# Side-chain swaps in a nanobody against a GIY-YIG domain-containing protein

Target, a GIY-YIG domain-containing protein or one domain of it: MNYVYILKCEDETLYTGWTNDLEKRFKAHKEGKGAKYTRGRGPLELVYFEEYEEKSLALKREYEIKKMKRADKLKLIEKKK

Starting nanobody: QLQLVESGGGLVQAGGSMRLSCAASGTITNSVVGWHRQAPGKQRELVARIRLDSPRYDDSVKGRFTISRDNTKNTVYLQMNSLKVEDTAVYYCAAYEKIYSGGGPKETQYWGQGTQVTVSS

In silico complex, binder last:
């Protein structure tokens, strides 16, 4: 299973990532081992994710979300599917 | 083939409190989990749901009910405070999954068997 996710940092900035194991990846972020951007920006909150059977679809979606304006990312977080 | 089992229901006096539990047979960390209720002669209605750590509530229960989850136990809770006779119903746990593949999303719902909550005056 492939996940595209958004973390909210303490400073309210949003981080977008991809993983094949969301629980493991989020734990790594909280321990300062997930990404350079999120290190020292805790506490971190997992605020959004999408599940994809195929890695290529997840990577395409990650790229799309990374290009979104903050306002559009916030709409995703508020919207339930 | 996720299975959901509700527990914690029973008889309680109006103004009292009760906590319902929904135990899942597998991981529900990434699922949307909700509580629904069905009173006699009425349609089943959504009471509360939680996605990740973001709860949502029906207006009739806001401020009285709290939904939460414990991912280490694969369990979702409904804390019900200030209970009213109108809260009497069978309460059902439901889990919702949405998974994208090739041509679009696939949606699956899982339901528990229900637990009776009776609020007496």
């Amino acid at each position: 299973m492939n996940y595209v996710y958004i973390l909210k940092c303490e400073d309210e900035t949003l981080y977008t990532g991809w993983t094949n194991d969301l629980e493991k990846r989020f734990k790594a972020h909280k321990e300062g081992k997930g990404a350079k951007y999120t290190r020292g920006r805790g506490p971190l909150e997992l605020v959004y994710f999408e599940e994809y059977e195929e890695k290529s679809l997840a990577l395409k979606r990650e790229y799309e979300i990374k290009k979104m304006k903050r306002a559009d990312k916030l709409k995703l977080i508020e919207k339930k599917k | 083939q996720l299975q959901l089992v509700e527990s914690g229901g029973g008889l309680v006096q109006a103004g009292g409190s009760m906590r319902l539990s929904c135990a899942a047979s597998g991981t529900i960390t990434n699922s949307v989990v909700g509580w629904h209720r069905q009173a006699p002669g009425k349609q089943r209605e959504l009471v509360a749901r939680i996605r990740l750590d973001s709860p949502r509530y029906d207006d009739s229960v806001k401020g009285r009910f709290t939904i939460s989850r414990d991912n280490t136990k694969n369990t979702v809770y409904l804390q019900m405070n200030s209970l009213k006779v109108e809260d009497t119903a069978v309460y059902y746990c439901a889990a919702y999954e949405k998974i994208y593949s090739g041509g679009g999303p696939k949606e699956t719902q899982y339901w528990g068997q229900g637990t009776q909550v009776t609020v007496s005056s």

The site centers on the target strand from Leu44 to Tyr52, with the acidic loop after it and a nearby helix. Initially, the binder's CDR1 loop meets target Glu23 and Phe49, CDR2 rests on target Leu46, Val47 and Phe49, and CDR3 runs along target Glu51 to Glu53. Numbering is sequential along each chain and follows no antibody scheme.

All structures and changes in binding described here are computed, with none measured. Each candidate is built from and compared with the reference, the best design so far.

## CDR1 and the helix at target Glu23

Candidate 1 combines T27R, N30L, L52I and I99Y. Binder Thr27 grazes target Glu23, binder Asn30 and Leu52 share target Phe49, and binder Ile99 lies against target Met1, Glu51 and Glu53. The candidate ranks level with the reference and is set aside. The new Arg27 forms a salt bridge with target Glu23, and Leu30 reaches target Tyr3, Leu22 and Glu23, while the other swapped positions keep their partners. The added contacts bring no evident net benefit.

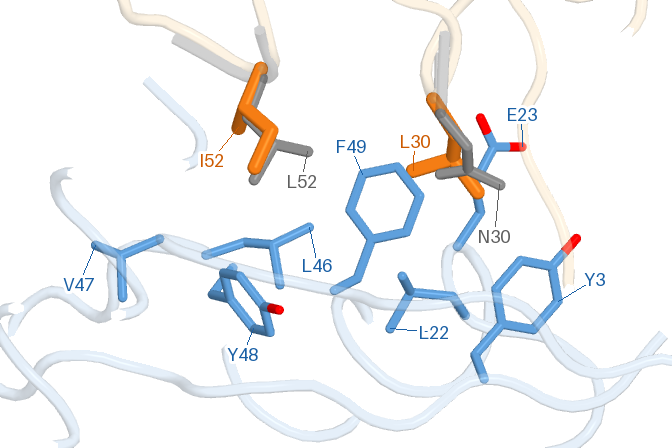
N30L and L52I near target Leu22, Leu46 and Phe49, with old side chains gray, new ones orange and target residues blue. The close-ups each come from a single predicted structure, whose polar contacts are dashed; only those that persist from model to model count as bonds in the text.

Candidate 2 carries T29S, at a threonine that touches and hydrogen-bonds to target Glu23. Predicted binding is essentially unchanged, and threonine stays. Serine keeps the hydrogen bond, suggesting that the methyl group is dispensable.

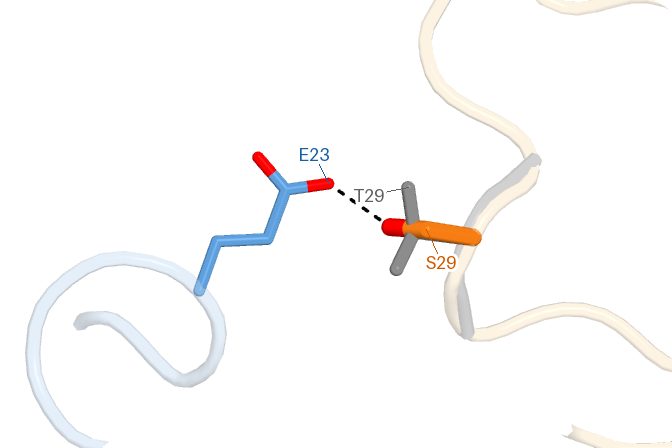
T29S beside target Glu23.

Candidate 3 pairs N30E with R56I. Binder Asn30 rests on target Phe49, and Arg56 in CDR2 brushes target Glu78. The pair ranks far lower and yields no reliable pose. Making the binder more negative near an acidic surface may hurt, but neither swap is isolated.

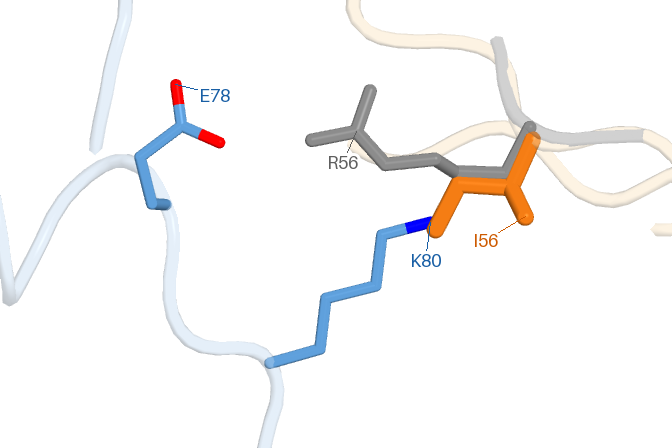
R56I overlaid on the reference pose, near target Glu78 and Lys80.

In candidate 4, T29N replaces the hydrogen-bond partner of target Glu23, and K106N replaces a CDR3 lysine with no lasting contact. It underperforms heavily in silico. The binder cannot be placed with confidence, leaving the cause open.

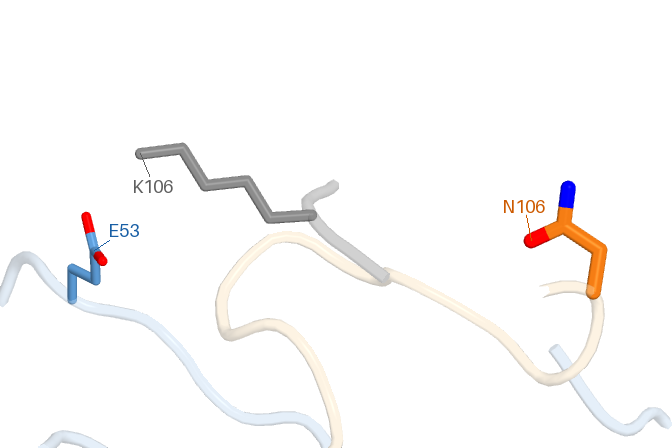
K106N overlaid on the reference pose, near target Glu53.

## CDR2 and CDR3 along the strand

Candidate 5 introduces K98W and Y100E. Binder Lys98 skims target Glu51, while binder Tyr100 lies on target Tyr52 and pairs its backbone with target Glu51 and Glu53. The swaps are predicted to diminish binding sharply. No dependable pose emerges, though a glutamate would plausibly be repelled by these acidic neighbors.

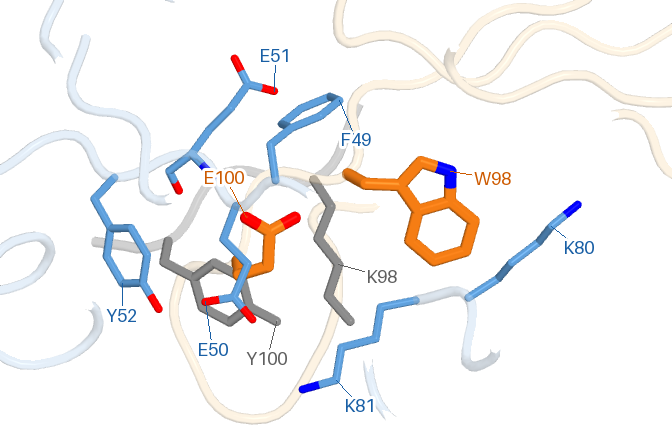
K98W and Y100E overlaid on the reference pose, near target Glu50, Glu51 and Tyr52.

Candidate 6 changes the same lysine through K98Y and adds R51Y, at an arginine in light contact with target Val47, Tyr48, Phe49 and Lys80. It ranks far below the reference. Its placement is uncertain, so lost positive charge and added bulk are only possible explanations.

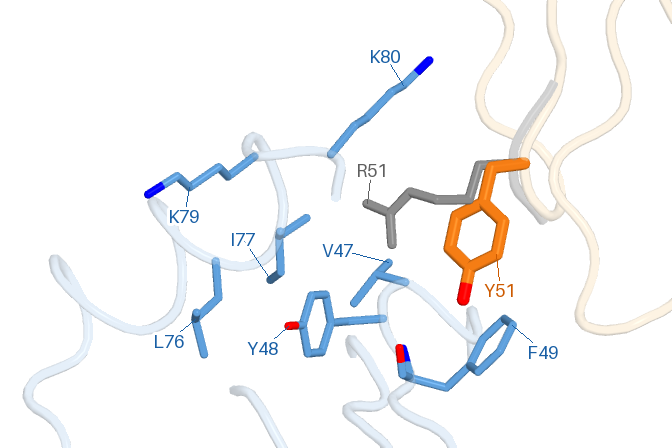
R51Y overlaid on the reference pose, near target Tyr48, Phe49 and Lys80.

Candidate 7 makes the single swap I99F, against target Met1, Glu51 and Glu53. It ranks lower, with no trustworthy pose. Isoleucine appears to fit better, although the tyrosine in candidate 1 shows that a ring can be tolerated alongside other swaps.

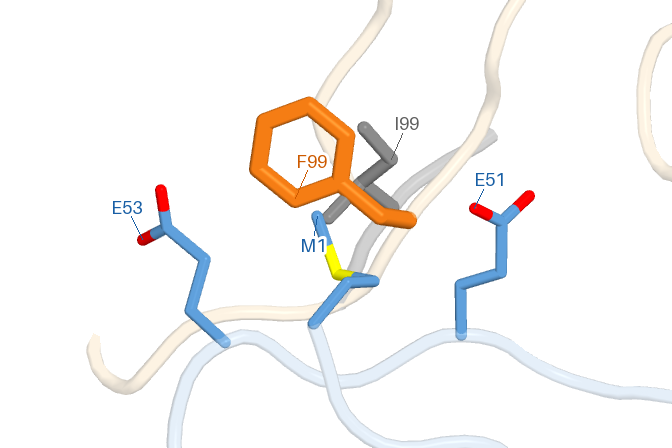
I99F among target Met1, Glu51 and Glu53.

Candidate 8 combines T29N, R51F, R56Y and G102V. Binder Thr29 bonds to target Glu23, the arginines make the light contacts already described, and binder Gly102 grazes target Glu54 and Leu57. The ranking hardly moves, and the starting design remains the reference. The new Phe51 rests on target Phe49, Val102 makes only faint contact, and Asn29 and Tyr56 have no steady partners. The hydrogen bond from binder position 29 thus seems unnecessary in this combination.

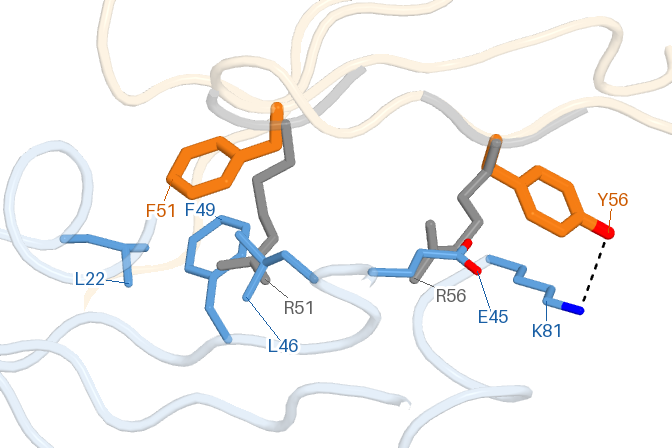
R51F and R56Y near target Leu46, Phe49 and Lys81, with the reference binder overlaid on the new pose.

Candidate 9 carries S31Y and G102S. Binder Ser31 in CDR1 has no stable contact, and Gly102 only just reaches target Glu54 and Leu57. The pair is predicted to boost binding greatly, and this candidate becomes the reference. The new Ser102 hydrogen-bonds to target Glu54 through both backbone and side chain, while Tyr31 brushes target Phe49. Anchoring CDR3 may explain the gain, although either swap could contribute. Binder Asp53 and Glu97 now sit near like charges, target Glu45 and Glu51 respectively.

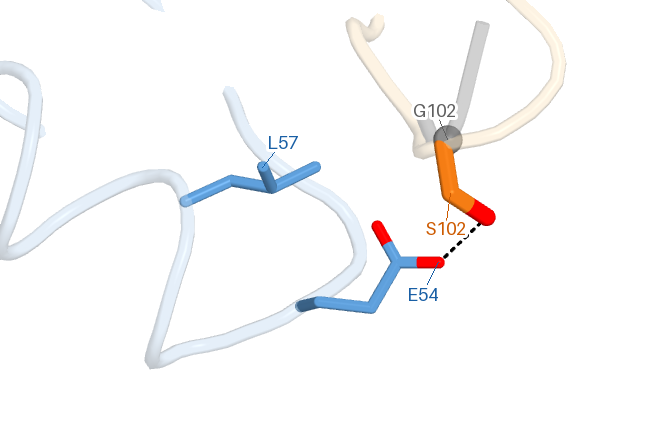
G102S beside target Glu54 and Leu57.

## The target's C-terminal tail and the strand's flanks

Candidate 10 tests R51Q. In the current reference, binder Arg51 lies against target Phe49 and Lys80 and hydrogen-bonds to their backbones. The candidate ranks far lower and has no well-defined pose. Shorter, neutral glutamine probably supplies neither arginine's reach nor the aromatic packing seen in candidate 8.

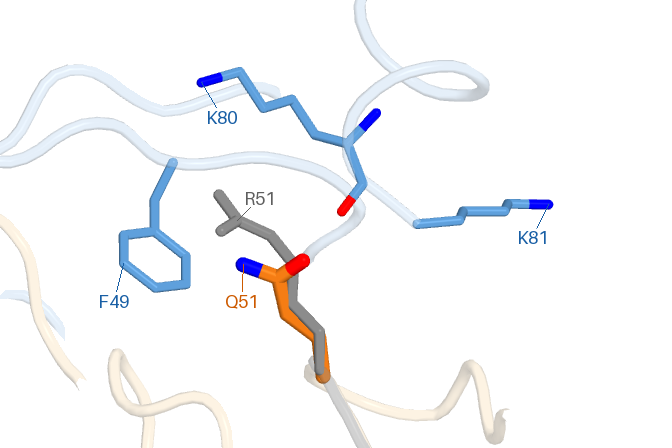
R51Q overlaid on the reference pose, near target Phe49, Lys80 and Lys81.

Candidate 11 joins T29K to R56E. Binder Thr29 hydrogen-bonds to target Glu23, and binder Arg56 to the backbone of target Lys81. Predicted binding falls steeply. Both new residues retain only glancing contact, and binder Arg51 loses its bond to target Lys80. These losses may account for the result, and lysine forms no compensating salt bridge with target Glu23.

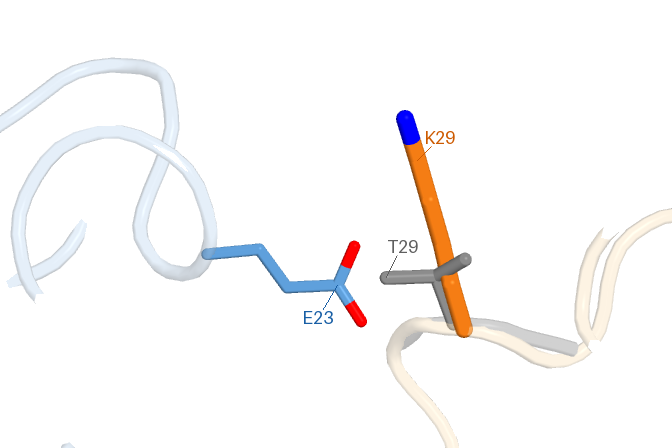
T29K beside target Glu23, with the reference binder overlaid on the new pose.

Candidate 12 combines S54A, R56E, E97R and S102L. Binder Ser54 and Arg56 touch target Lys81, binder Glu97 faces target Glu51, and binder Ser102 bonds to target Glu54. It outperforms the reference in silico, and all four swaps are carried forward.

Binder Arg97 replaces a like-charge contact with a salt bridge to target Glu51. The new Leu102 keeps the backbone bond while packing against target Glu54 and Leu57, Ala54 settles on target Val47, and Glu56 pairs with target Lys80. Better charge matching and nonpolar contact are plausible causes, but individual contributions are unresolved.

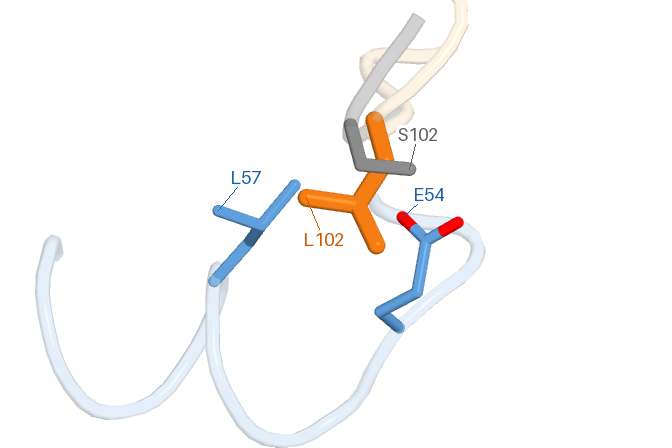
S102L beside target Glu54 and Leu57.

## CDR1 at target Leu22 and Phe26

Candidate 13 introduces T29M and N30W. Binder Thr29 now touches target Leu22 as well as bonding to Glu23, and binder Asn30 meets target Phe49. The candidate ranks lower. The new Met29 reaches target Phe26, and Trp30 spreads over target Leu22, Glu23, Leu46 and Phe49. However, the threonine's hydrogen bond disappears and binder Arg49 loses contacts with the tail, suggesting that the bulk displaces CDR2.

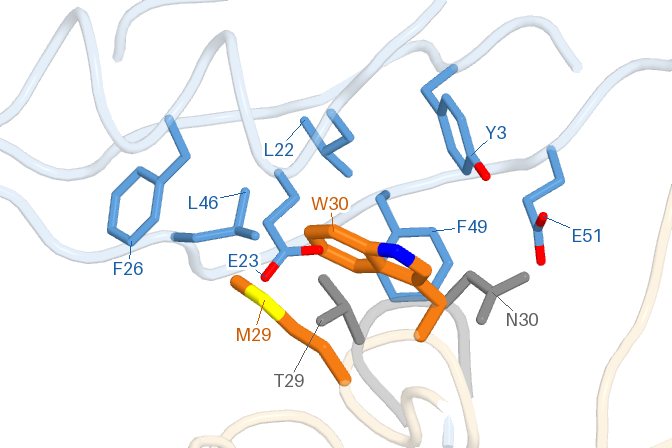
T29M and N30W near target Leu22, Glu23, Phe26 and Phe49.

Candidate 14 changes that threonine alone, through T29Y. The swap is predicted to diminish binding. Tyrosine still touches target Leu22 and Glu23 but lacks the hydrogen bond, and binder Asp53 loses its backbone pairing with target Leu46. A large residue here again appears to disturb CDR2.

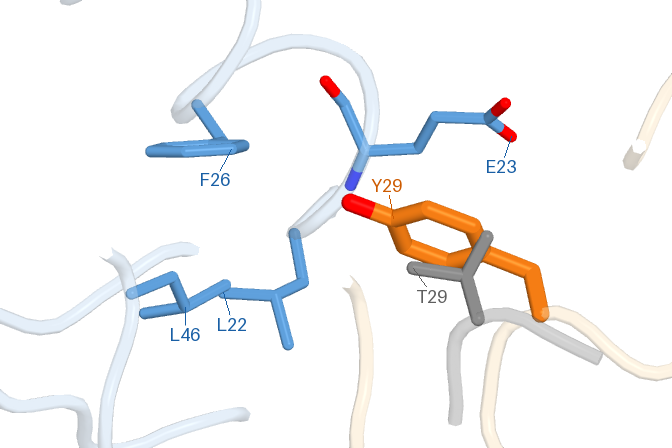
T29Y near target Leu22, Glu23, Phe26 and Leu46.

## Charged and nonpolar patches facing CDR3 and CDR2

Candidate 15 carries I99K and Y100K. Binder Ile99 contacts target Met1, Glu51 and Glu53, while binder Tyr100 covers target Glu50 and Tyr52. It underperforms by a wide margin in silico. The lysines form salt bridges with target Glu53 and Glu50, and backbone pairing survives, but binder Arg49 loses tail contacts. Salt bridges, whose charges must shed water to form, probably repay little of the lost nonpolar and aromatic surface.

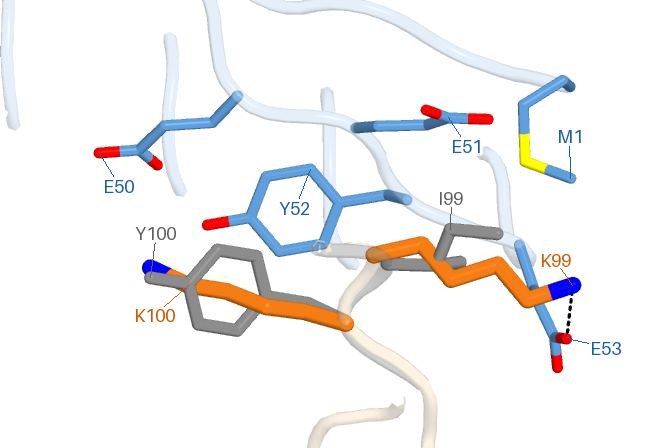
I99K and Y100K near target Glu50, Tyr52 and Glu53.

Candidate 16 applies E56R, restoring the starting residue where glutamate forms a salt bridge with target Lys80. It ranks higher and becomes the reference. Binder Arg56 hydrogen-bonds to the backbone of target Glu78 and lies along target Lys80. Binder Arg49 gains bonds to the backbones of target Ile77 and Lys80, and the binder's framework Leu46 also reaches that lysine. Gripping the backbone here seems more valuable than pairing with the lysine's charge.

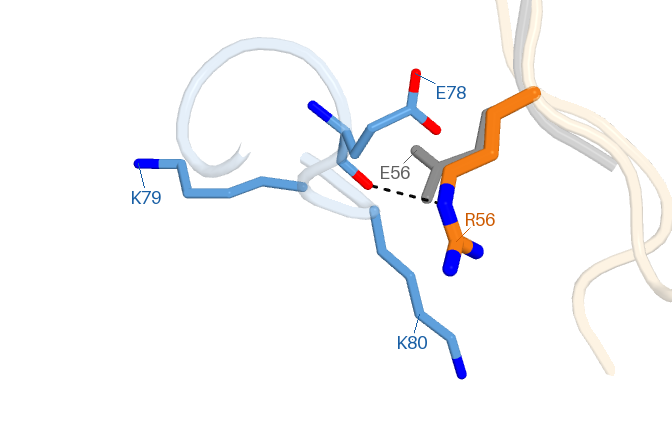
E56R beside target Glu78, Lys79 and Lys80.

Candidate 17 makes the swap L52Y, at a leucine seated on target Phe26, Leu46, Tyr48 and Phe49. It performs about equally in silico, so leucine stays. The ring gains target Leu22 and Glu23 but leaves Tyr48, and binder Asp53 loses its salt bridge with target Lys30. The gains and losses may cancel.

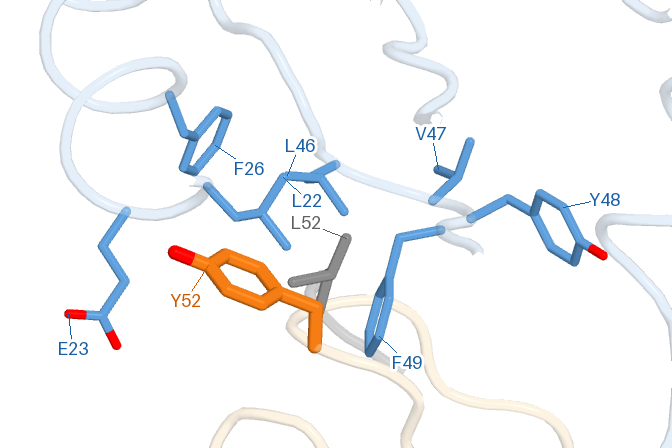
L52Y among target Leu22, Phe26, Leu46 and Phe49.

## The whole interface

Candidate 16 is the best design overall and ranks far higher than the start, from which it differs by S31Y, S54A, E97R and G102L.

Final nanobody: QLQLVESGGGLVQAGGSMRLSCAASGTITNYVVGWHRQAPGKQRELVARIRLDAPRYDDSVKGRFTISRDNTKNTVYLQMNSLKVEDTAVYYCAAYRKIYSLGGPKETQYWGQGTQVTVSS

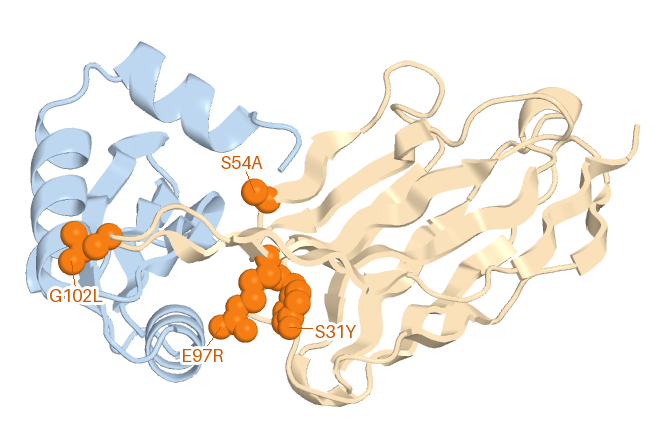
The final complex, with the target pale blue, the binder pale orange and side chains that differ from the start as orange spheres.

The predictions favor a CDR3 that pairs its backbone with target Glu51 and Glu53 and presents Ile99 and Tyr100 for packing. Binder Arg97 suits target Glu51, and binder position 102 bonds to target Glu54 as serine or leucine, with leucine also covering target Leu57. The choices at 97 and 102, like binder Tyr31 and Ala54, are supported only in combination.

In CDR2, the predictions favor arginines at 51 and 56, which join Arg49 in bonding to the target's C-terminal backbone. Binder position 52 suits leucine or a comparable packing residue over target Leu46 and Phe49, while binder Asp53 holds the strand. In CDR1, a small hydroxyl-bearing residue suits position 29.

The modelled results argue against bulk at binder position 29, glutamine at 51, phenylalanine at 99 and lysines at both 99 and 100. They also caution against trading packing or backbone hydrogen bonds for a salt bridge.